A binder for this site on the UPF0178 protein NIS_0137 has to cover an exposed hydrophobic stripe along a helix while accommodating the polar and charged side chains at either end. The structures here were computed, and each outcome reflects a prediction about the interface, not a measured affinity.

Target sequence: MTLFIDGDALPNILKPILLRSVERLKIPTKVIANKKIHIGDSPCIEMIIVSQGADRADDMIIELLSPEDLVITADIPLADRVITAGGHAIDHRGTRYSSDNIKHYLAMRNLFESIRESGEITNGPKPFTQKDAHAFANQLSAFLQRLEKRKK

Starting minibinder, 92 residues: SKEERKRLRLGRLYLQVLERLAKIYGHVDFSDILEEMRRVIENGAQPESAEKVIKKFVARIRKEMKPKEAKKAIQQFAKEVQEAHEKVLSEQ

This is the structural model for those sequences.
Amino acid sequence: MTLFIDGDALPNILKPILLRSVERLKIPTKVIANKKIHIGDSPCIEMIIVSQGADRADDMIIELLSPEDLVITADIPLADRVITAGGHAIDHRGTRYSSDNIKHYLAMRNLFESIRESGEITNGPKPFTQKDAHAFANQLSAFLQRLEKRKK
Amino acid sequence: SKEERKRLRLGRLYLQVLERLAKIYGHVDFSDILEEMRRVIENGAQPESAEKVIKKFVARIRKEMKPKEAKKAIQQFAKEVQEAHEKVLSEQ
């Protein structure tokens, strides 16, 4: 299992959570971004810098993805592509996407993007909180514990 | 199934929001859009189908209301729809 981290808009508070898990379990990890993102020093972590452009990081992640790999991303369209390819996706706030729920999240995201483009809604995303970081850590831990059991 | 119940619950909540806003803004005729949402619910409340109806509702608001009124209606609609979505889909 390879862990992919979509480096776009990754909250700094999540970096130590990710590093500790990666180091404890020696998880092969790839950070994909259009700029260098420092998660921490680890031989398990590879930084892959992609050129600027629409969907460049997303396309790289999907190209490298194998079934059962985990992707950390806030990009719901990317999460949908990951699920379709047989991977797993967890967002920055601890939501685990699945084939059962992803279409609801995509539909809502498309609706609000359309509304935001017309200027009727001007507020940005909800502020990232300590509660969100705890939910992420719990979800990541739960996922990785299932992986540990599968390793024997 | 649990997921079918969630889809249907969410669809019914969307319809309640649409019906309430249609009453508040009764100078605009939304009856065709409300009936379309009822049919979406009858057919299992598929997320993509519900999304299409909701987009038609928003487009009708933009077309039929003055910009200031339309902005207010869409803001209230988006708030209520997002609350319904979070309530239903965050449950496990």
């Amino acid at each position: 299992m390879t862990l992919f981290i979509d480096g776009d808009a990754l909250p700094n508070i999540l970096k130590p959570i990710l590093l500790r898990s990666v180091e404890r379990l020696k998880i092969p990890t790839k950070v994909i971004a259009n700029k260098k993102i420092h998660i921490g020093d680890s031989p398990c972590i590879e930084m892959i810098i992609v050129s600027q452009g629409a969907d460049r990081a997303d396309d790289m992640i999907i190209e490298l993805l194998s079934p059962e790999d985990l992707v950390i991303t806030a990009d719901i369209p990317l999460a949908d592509r990951v699920i379709t390819a047989g991977g797993h996706a967890i967002d920055h706030r601890g939501t685990r996407y699945s084939s059962d729920n992803i279409k609801h999240y995509l539909a809502m995201r498309n609706l609000f993007e359309s509304i935001r483009e017309s200027g009727e809604i001007t507020n940005g995303p909800k502020p990232f909180t300590q509660k969100d970081a705890h939910a992420f850590a719990n979800q990541l831990s739960a996922f990785l514990q299932r992986l540990e059991k599968r390793k024997k | 199934s649990k997921e079918e119940r969630k889809r249907l619950r969410l669809g019914r909540l969307y319809l309640q929001v649409l019906e309430r806003l249609a009453k508040i803004y009764g100078h605009v005729d939304f009856s065709d859009i409300l009936e379309e949402m009822r049919r979406v619910i009858e057919n299992g409340a598929q997320p993509e189908s519900a999304e299409k109806v909701i987009k038609k509702f928003v487009a009708r608001i933009r077309k039929e209301m003055k910009p200031k009124e339309a902005k207010k209606a869409i803001q209230q609609f988006a708030k209520e729809v997002q609350e319904a979505h979070e309530k239903v889909l965050s449950e496990q």

The target's stripe comprises M108, L111, F112 and I115, with D100, H104 and Y105 at one end and S118 and E120 at the other. The binder faced it with helices 1, 3 and 4. Each mutation was made in the best binder so far, the parent sequence, and compared with it.

Trial 1 made L89S in helix 4, where the leucine lay against target H104 and Y105. Predicted binding was weaker. The variant could not be placed reliably, but serine is probably too small and polar to cover those rings.

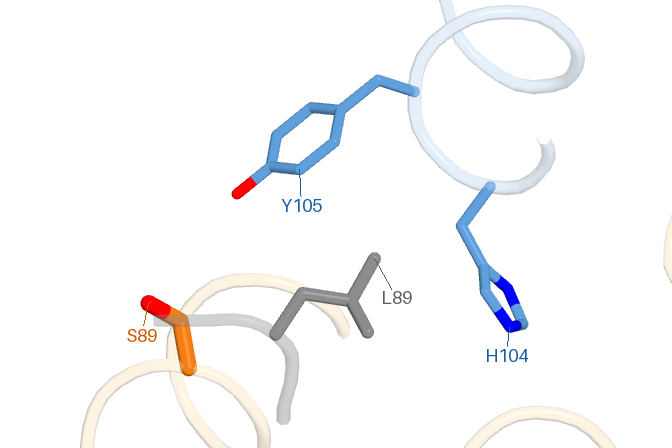
L89S overlaid on the parent's pose, with the old side chain gray, the new one orange and target H104 and Y105 blue. Each close-up shows one of several predicted models, with close polar atoms joined by dashes; the description keeps to bonds found in a majority of the models.

Trial 2, L10F, changed a helix 1 leucine that only grazed target H104. It scored below the parent sequence. No dependable binding geometry emerged, so a poor fit for the bulkier ring is only a guess.

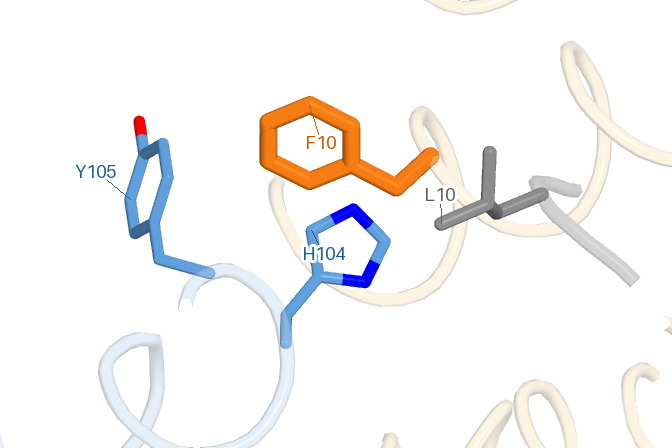
L10F beside target H104 and Y105.

In trial 3, L89M replaced the leucine resting on target H104 and Y105. This was predicted to boost binding greatly, and the variant became the parent sequence. Methionine kept both contacts and reached target N101, while binder H85 settled against H104 and binder E3 lost its close like-charge approach to target D100. The longer, flexible side chain may follow the rings better than a branched one.

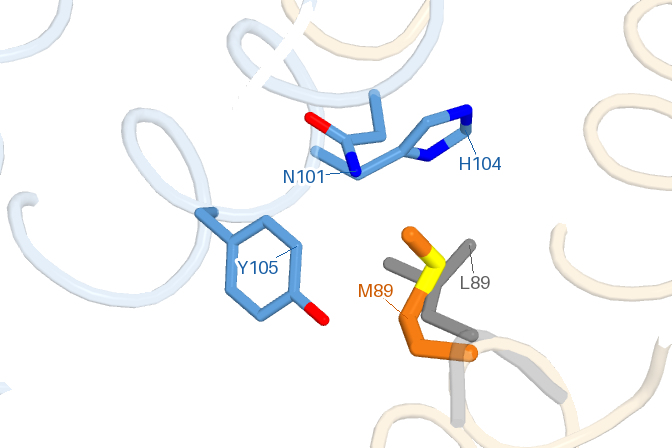
L89M with target N101, H104 and Y105.

Trial 4 tested V81L, at a helix 4 valine touching target M108. Predicted binding was essentially unchanged, and valine stayed. Leucine only brushed target M108 and L111, so its extra carbon apparently added no useful packing.

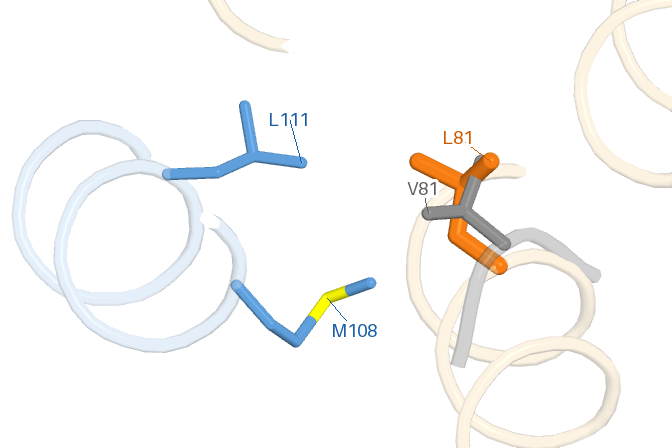
V81L near target M108 and L111.

Trial 5 introduced I54Y in helix 3, where isoleucine sat against target L111. The variant scored about level with the parent sequence and was set aside. Tyrosine still met L111, as binder F77 now did, and binder E51 gained a hydrogen bond to target N110. Binder K55 lost its contact with L111, however, so gains and losses may have cancelled.

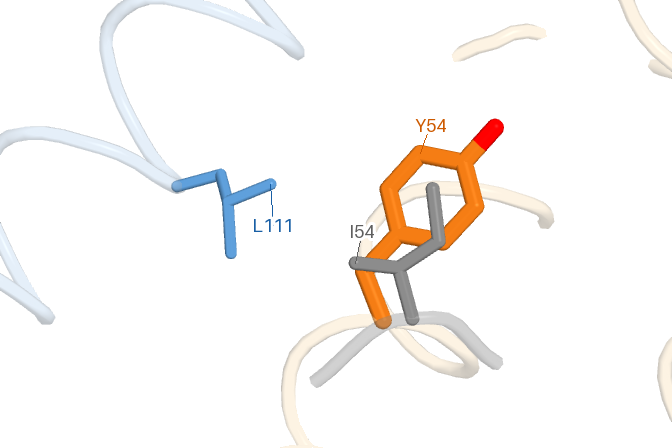
I54Y beside target L111.

In trial 6, R7L replaced a helix 1 arginine lying against target H104. It was expected to hurt badly. Leucine still touched H104, but binder Y14 parted from target M108. Arginine's length or charge may help position helix 1 at this end of the site.

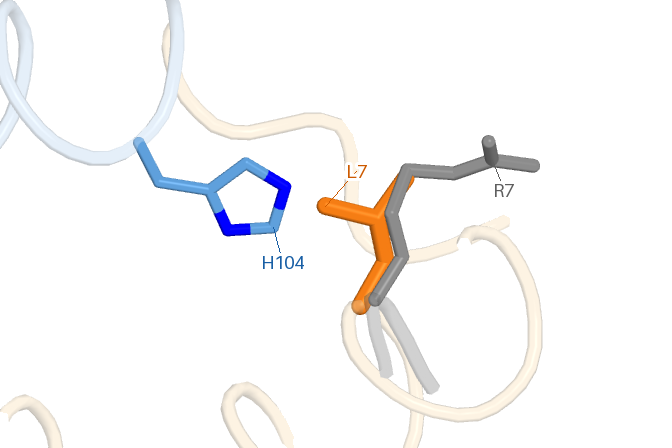
R7L next to target H104.

Trial 7 was K71M, at a helix 4 lysine in contact with target E120. It made no appreciable difference to predicted binding and was not kept. Methionine merely skimmed target G119 and E120, suggesting that the lysine's contact and charge had contributed little.

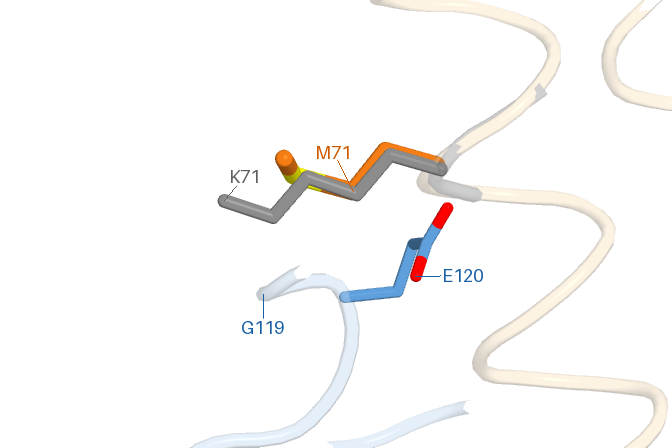
K71M near target G119 and E120.

Trial 8 made E3P at the start of helix 1, where glutamate touched target D100. Predicted binding was stronger, and proline joined the parent sequence. It also touched D100, so the contacts do not explain the gain. Proline often suits a helix's first turn, and removing an acid near D100 might help, although the close like-charge approach had already gone.

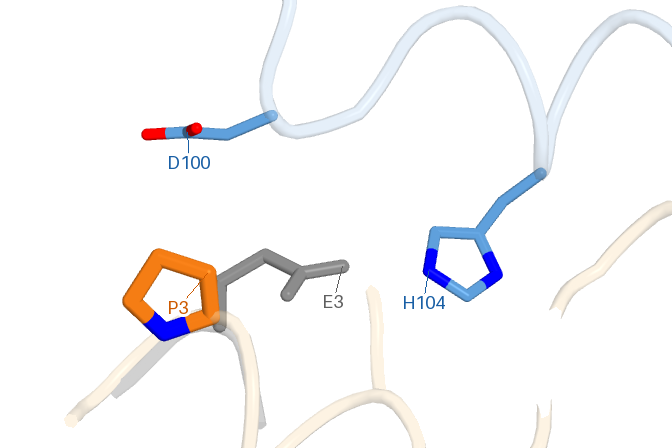
E3P with target D100 and H104.

Trial 9, K6M, altered a helix 1 lysine with no consistent target partner. The variant scored much like the parent sequence, which was retained. Methionine made only glancing contact with target D100 and H104, probably too little to matter.

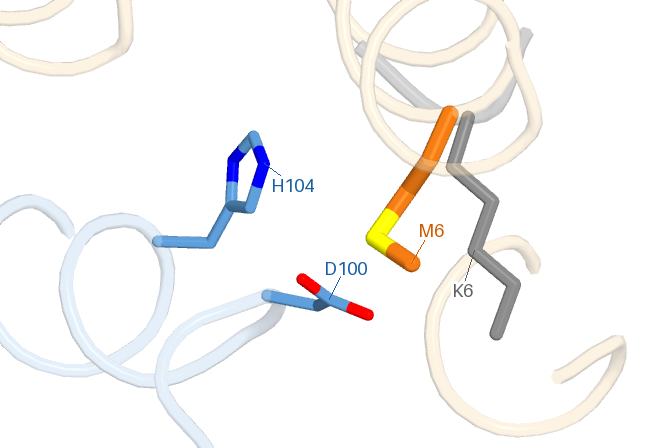
K6M near target D100 and H104.

In trial 10, M89D replaced the methionine, which in the current parent sequence contacted target H104 and Y105. The mutation was predicted to diminish binding sharply, and the model gave no trustworthy placement. Aspartate is short and costly to strip of water, likely a poor combination for covering these rings.

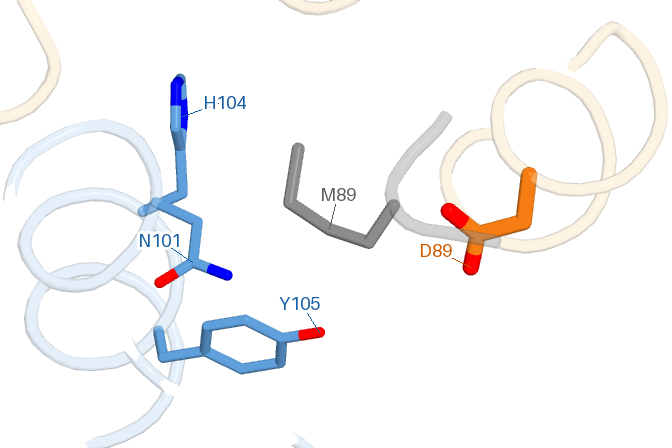
M89D overlaid on the parent's pose, with target N101, H104 and Y105.

Trial 11, M89L, put leucine back in place of the methionine on target H104 and Y105. It scored below the parent sequence. Leucine touched both rings and binder H85 gained a hydrogen bond to the H104 backbone, but binder I74 lost target I115. As in trial 3, side-chain shape seemed to matter even with the same rings contacted.

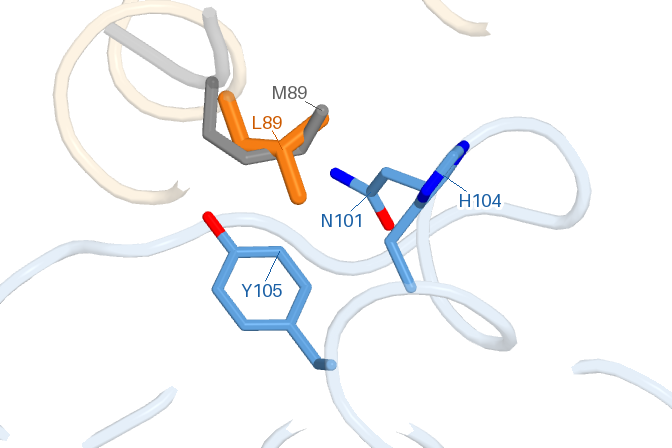
M89L beside target N101, H104 and Y105.

Trial 12 tested Y14L, at the helix 1 tyrosine leaning on target M108. Predicted binding was far weaker. The variant's position on the target was uncertain, but aromatic rings pair well with methionine sulfur, and leucine may lack both that interaction and the necessary reach.

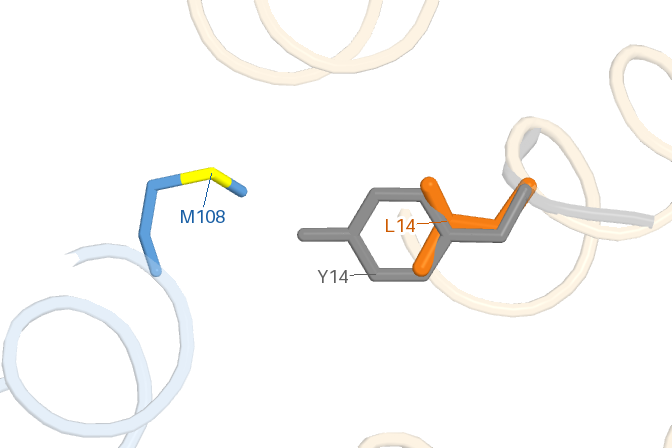
Y14L overlaid on the parent's pose, with target M108.

Trial 13 made M89T, again replacing the methionine against target H104 and Y105. This scored far below the parent sequence. Threonine kept only Y105, while binder H85 lost its packing against H104 and binder Y14 lost target M108. A short, beta-branched residue here may loosen the surrounding interface too.

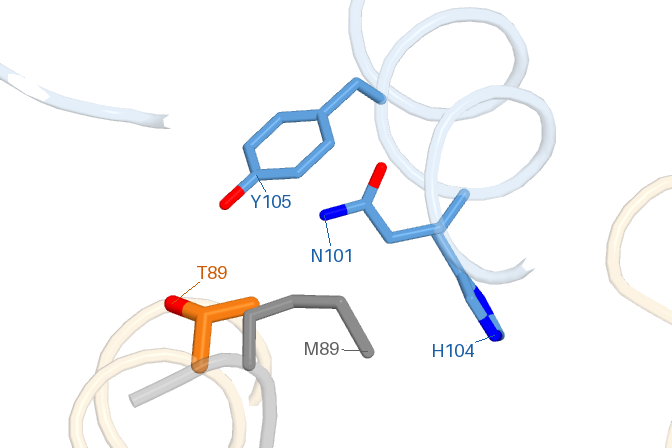
M89T with target N101, H104 and Y105.

In trial 14, K66E reversed the charge of a binder loop lysine that had no lasting target contact. It was expected neither to help nor to hurt, and lysine stayed. Glutamate found no partner either, presumably being too distant to matter.

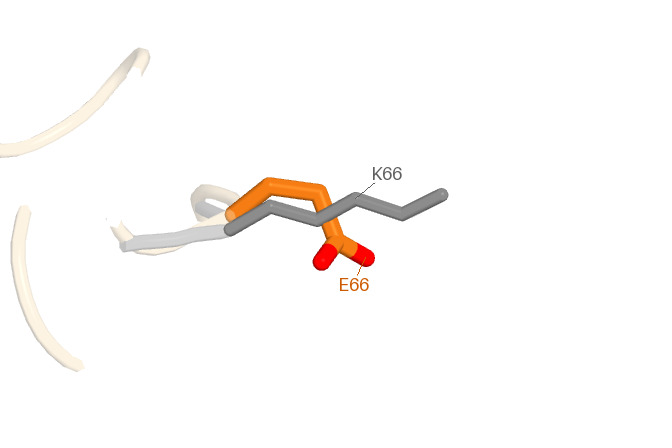
K66E, with no target residue close enough to draw.

Trial 15 introduced I54L, at the helix 3 isoleucine touching target L111. It was expected to help and was carried into the parent sequence. Leucine stayed on L111, and binder E51, V58 and F77 gained contacts with target N110, I115 and L111, respectively. Binder E48 and K71 lost theirs with target K103 and E120. Tyrosine had also recruited E51 and F77, so leucine's advantage may lie in a fit that engaged V58 while keeping binder K55 on L111.

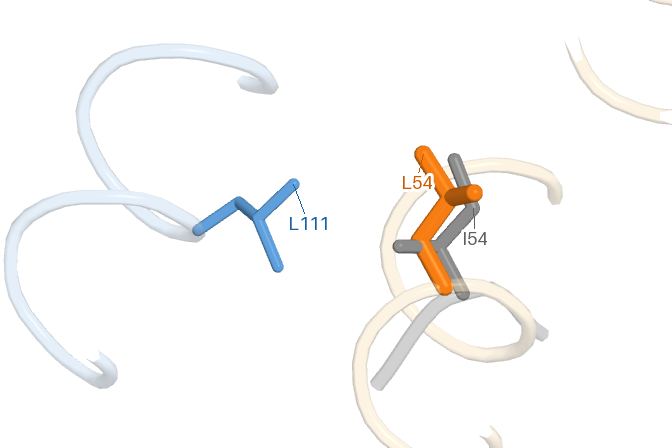
I54L beside target L111.

Trial 16 was R62E, at a helix 3 arginine that hydrogen-bonded to target S118 and formed a salt bridge with target E120. Predicted binding was about the same, so arginine remained. Glutamate kept the S118 bond but placed its negative charge near E120, and binder Q75 lost its hydrogen bond to the E120 backbone. These contacts do not explain the tolerance, though water may screen charges at this edge.

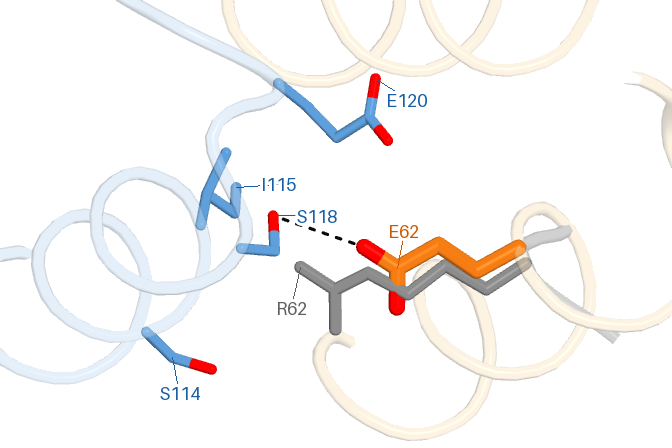
R62E with target S114, I115, S118 and E120.

The best design overall was E3P+I54L+L89M, with far stronger predicted binding than the starting binder and a confidently modelled interface.

Final sequence: SKPERKRLRLGRLYLQVLERLAKIYGHVDFSDILEEMRRVIENGAQPESAEKVLKKFVARIRKEMKPKEAKKAIQQFAKEVQEAHEKVMSEQ

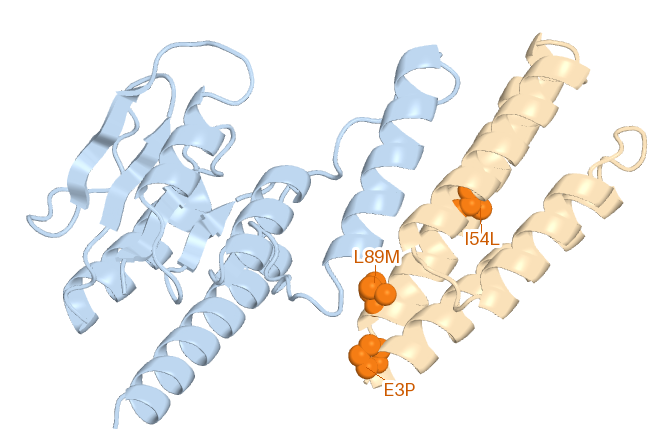
The final complex, with the target pale blue, the binder pale orange and the E3P+I54L+L89M side chains as orange spheres.

The predictions favor, above all, well-fitted cover for target H104, Y105 and M108. On the binder, that means a long, flexible methionine at 89, arginine at 7 and an aromatic tyrosine at 14, with V81 and H85 packed alongside. Against target L111 they prefer leucine at binder position 54 to isoleucine or tyrosine, and beside target D100 they prefer proline to glutamate at binder position 3.

They argue against short polar or acidic residues at binder position 89, leucine at 7 or 14, and phenylalanine at 10. Extra bulk at 81 and the charge changes tried at 6, 62, 66 and 71 left predicted binding about where it was, so side-chain fit along the target helix appears to count for more than charge pairing around target E120.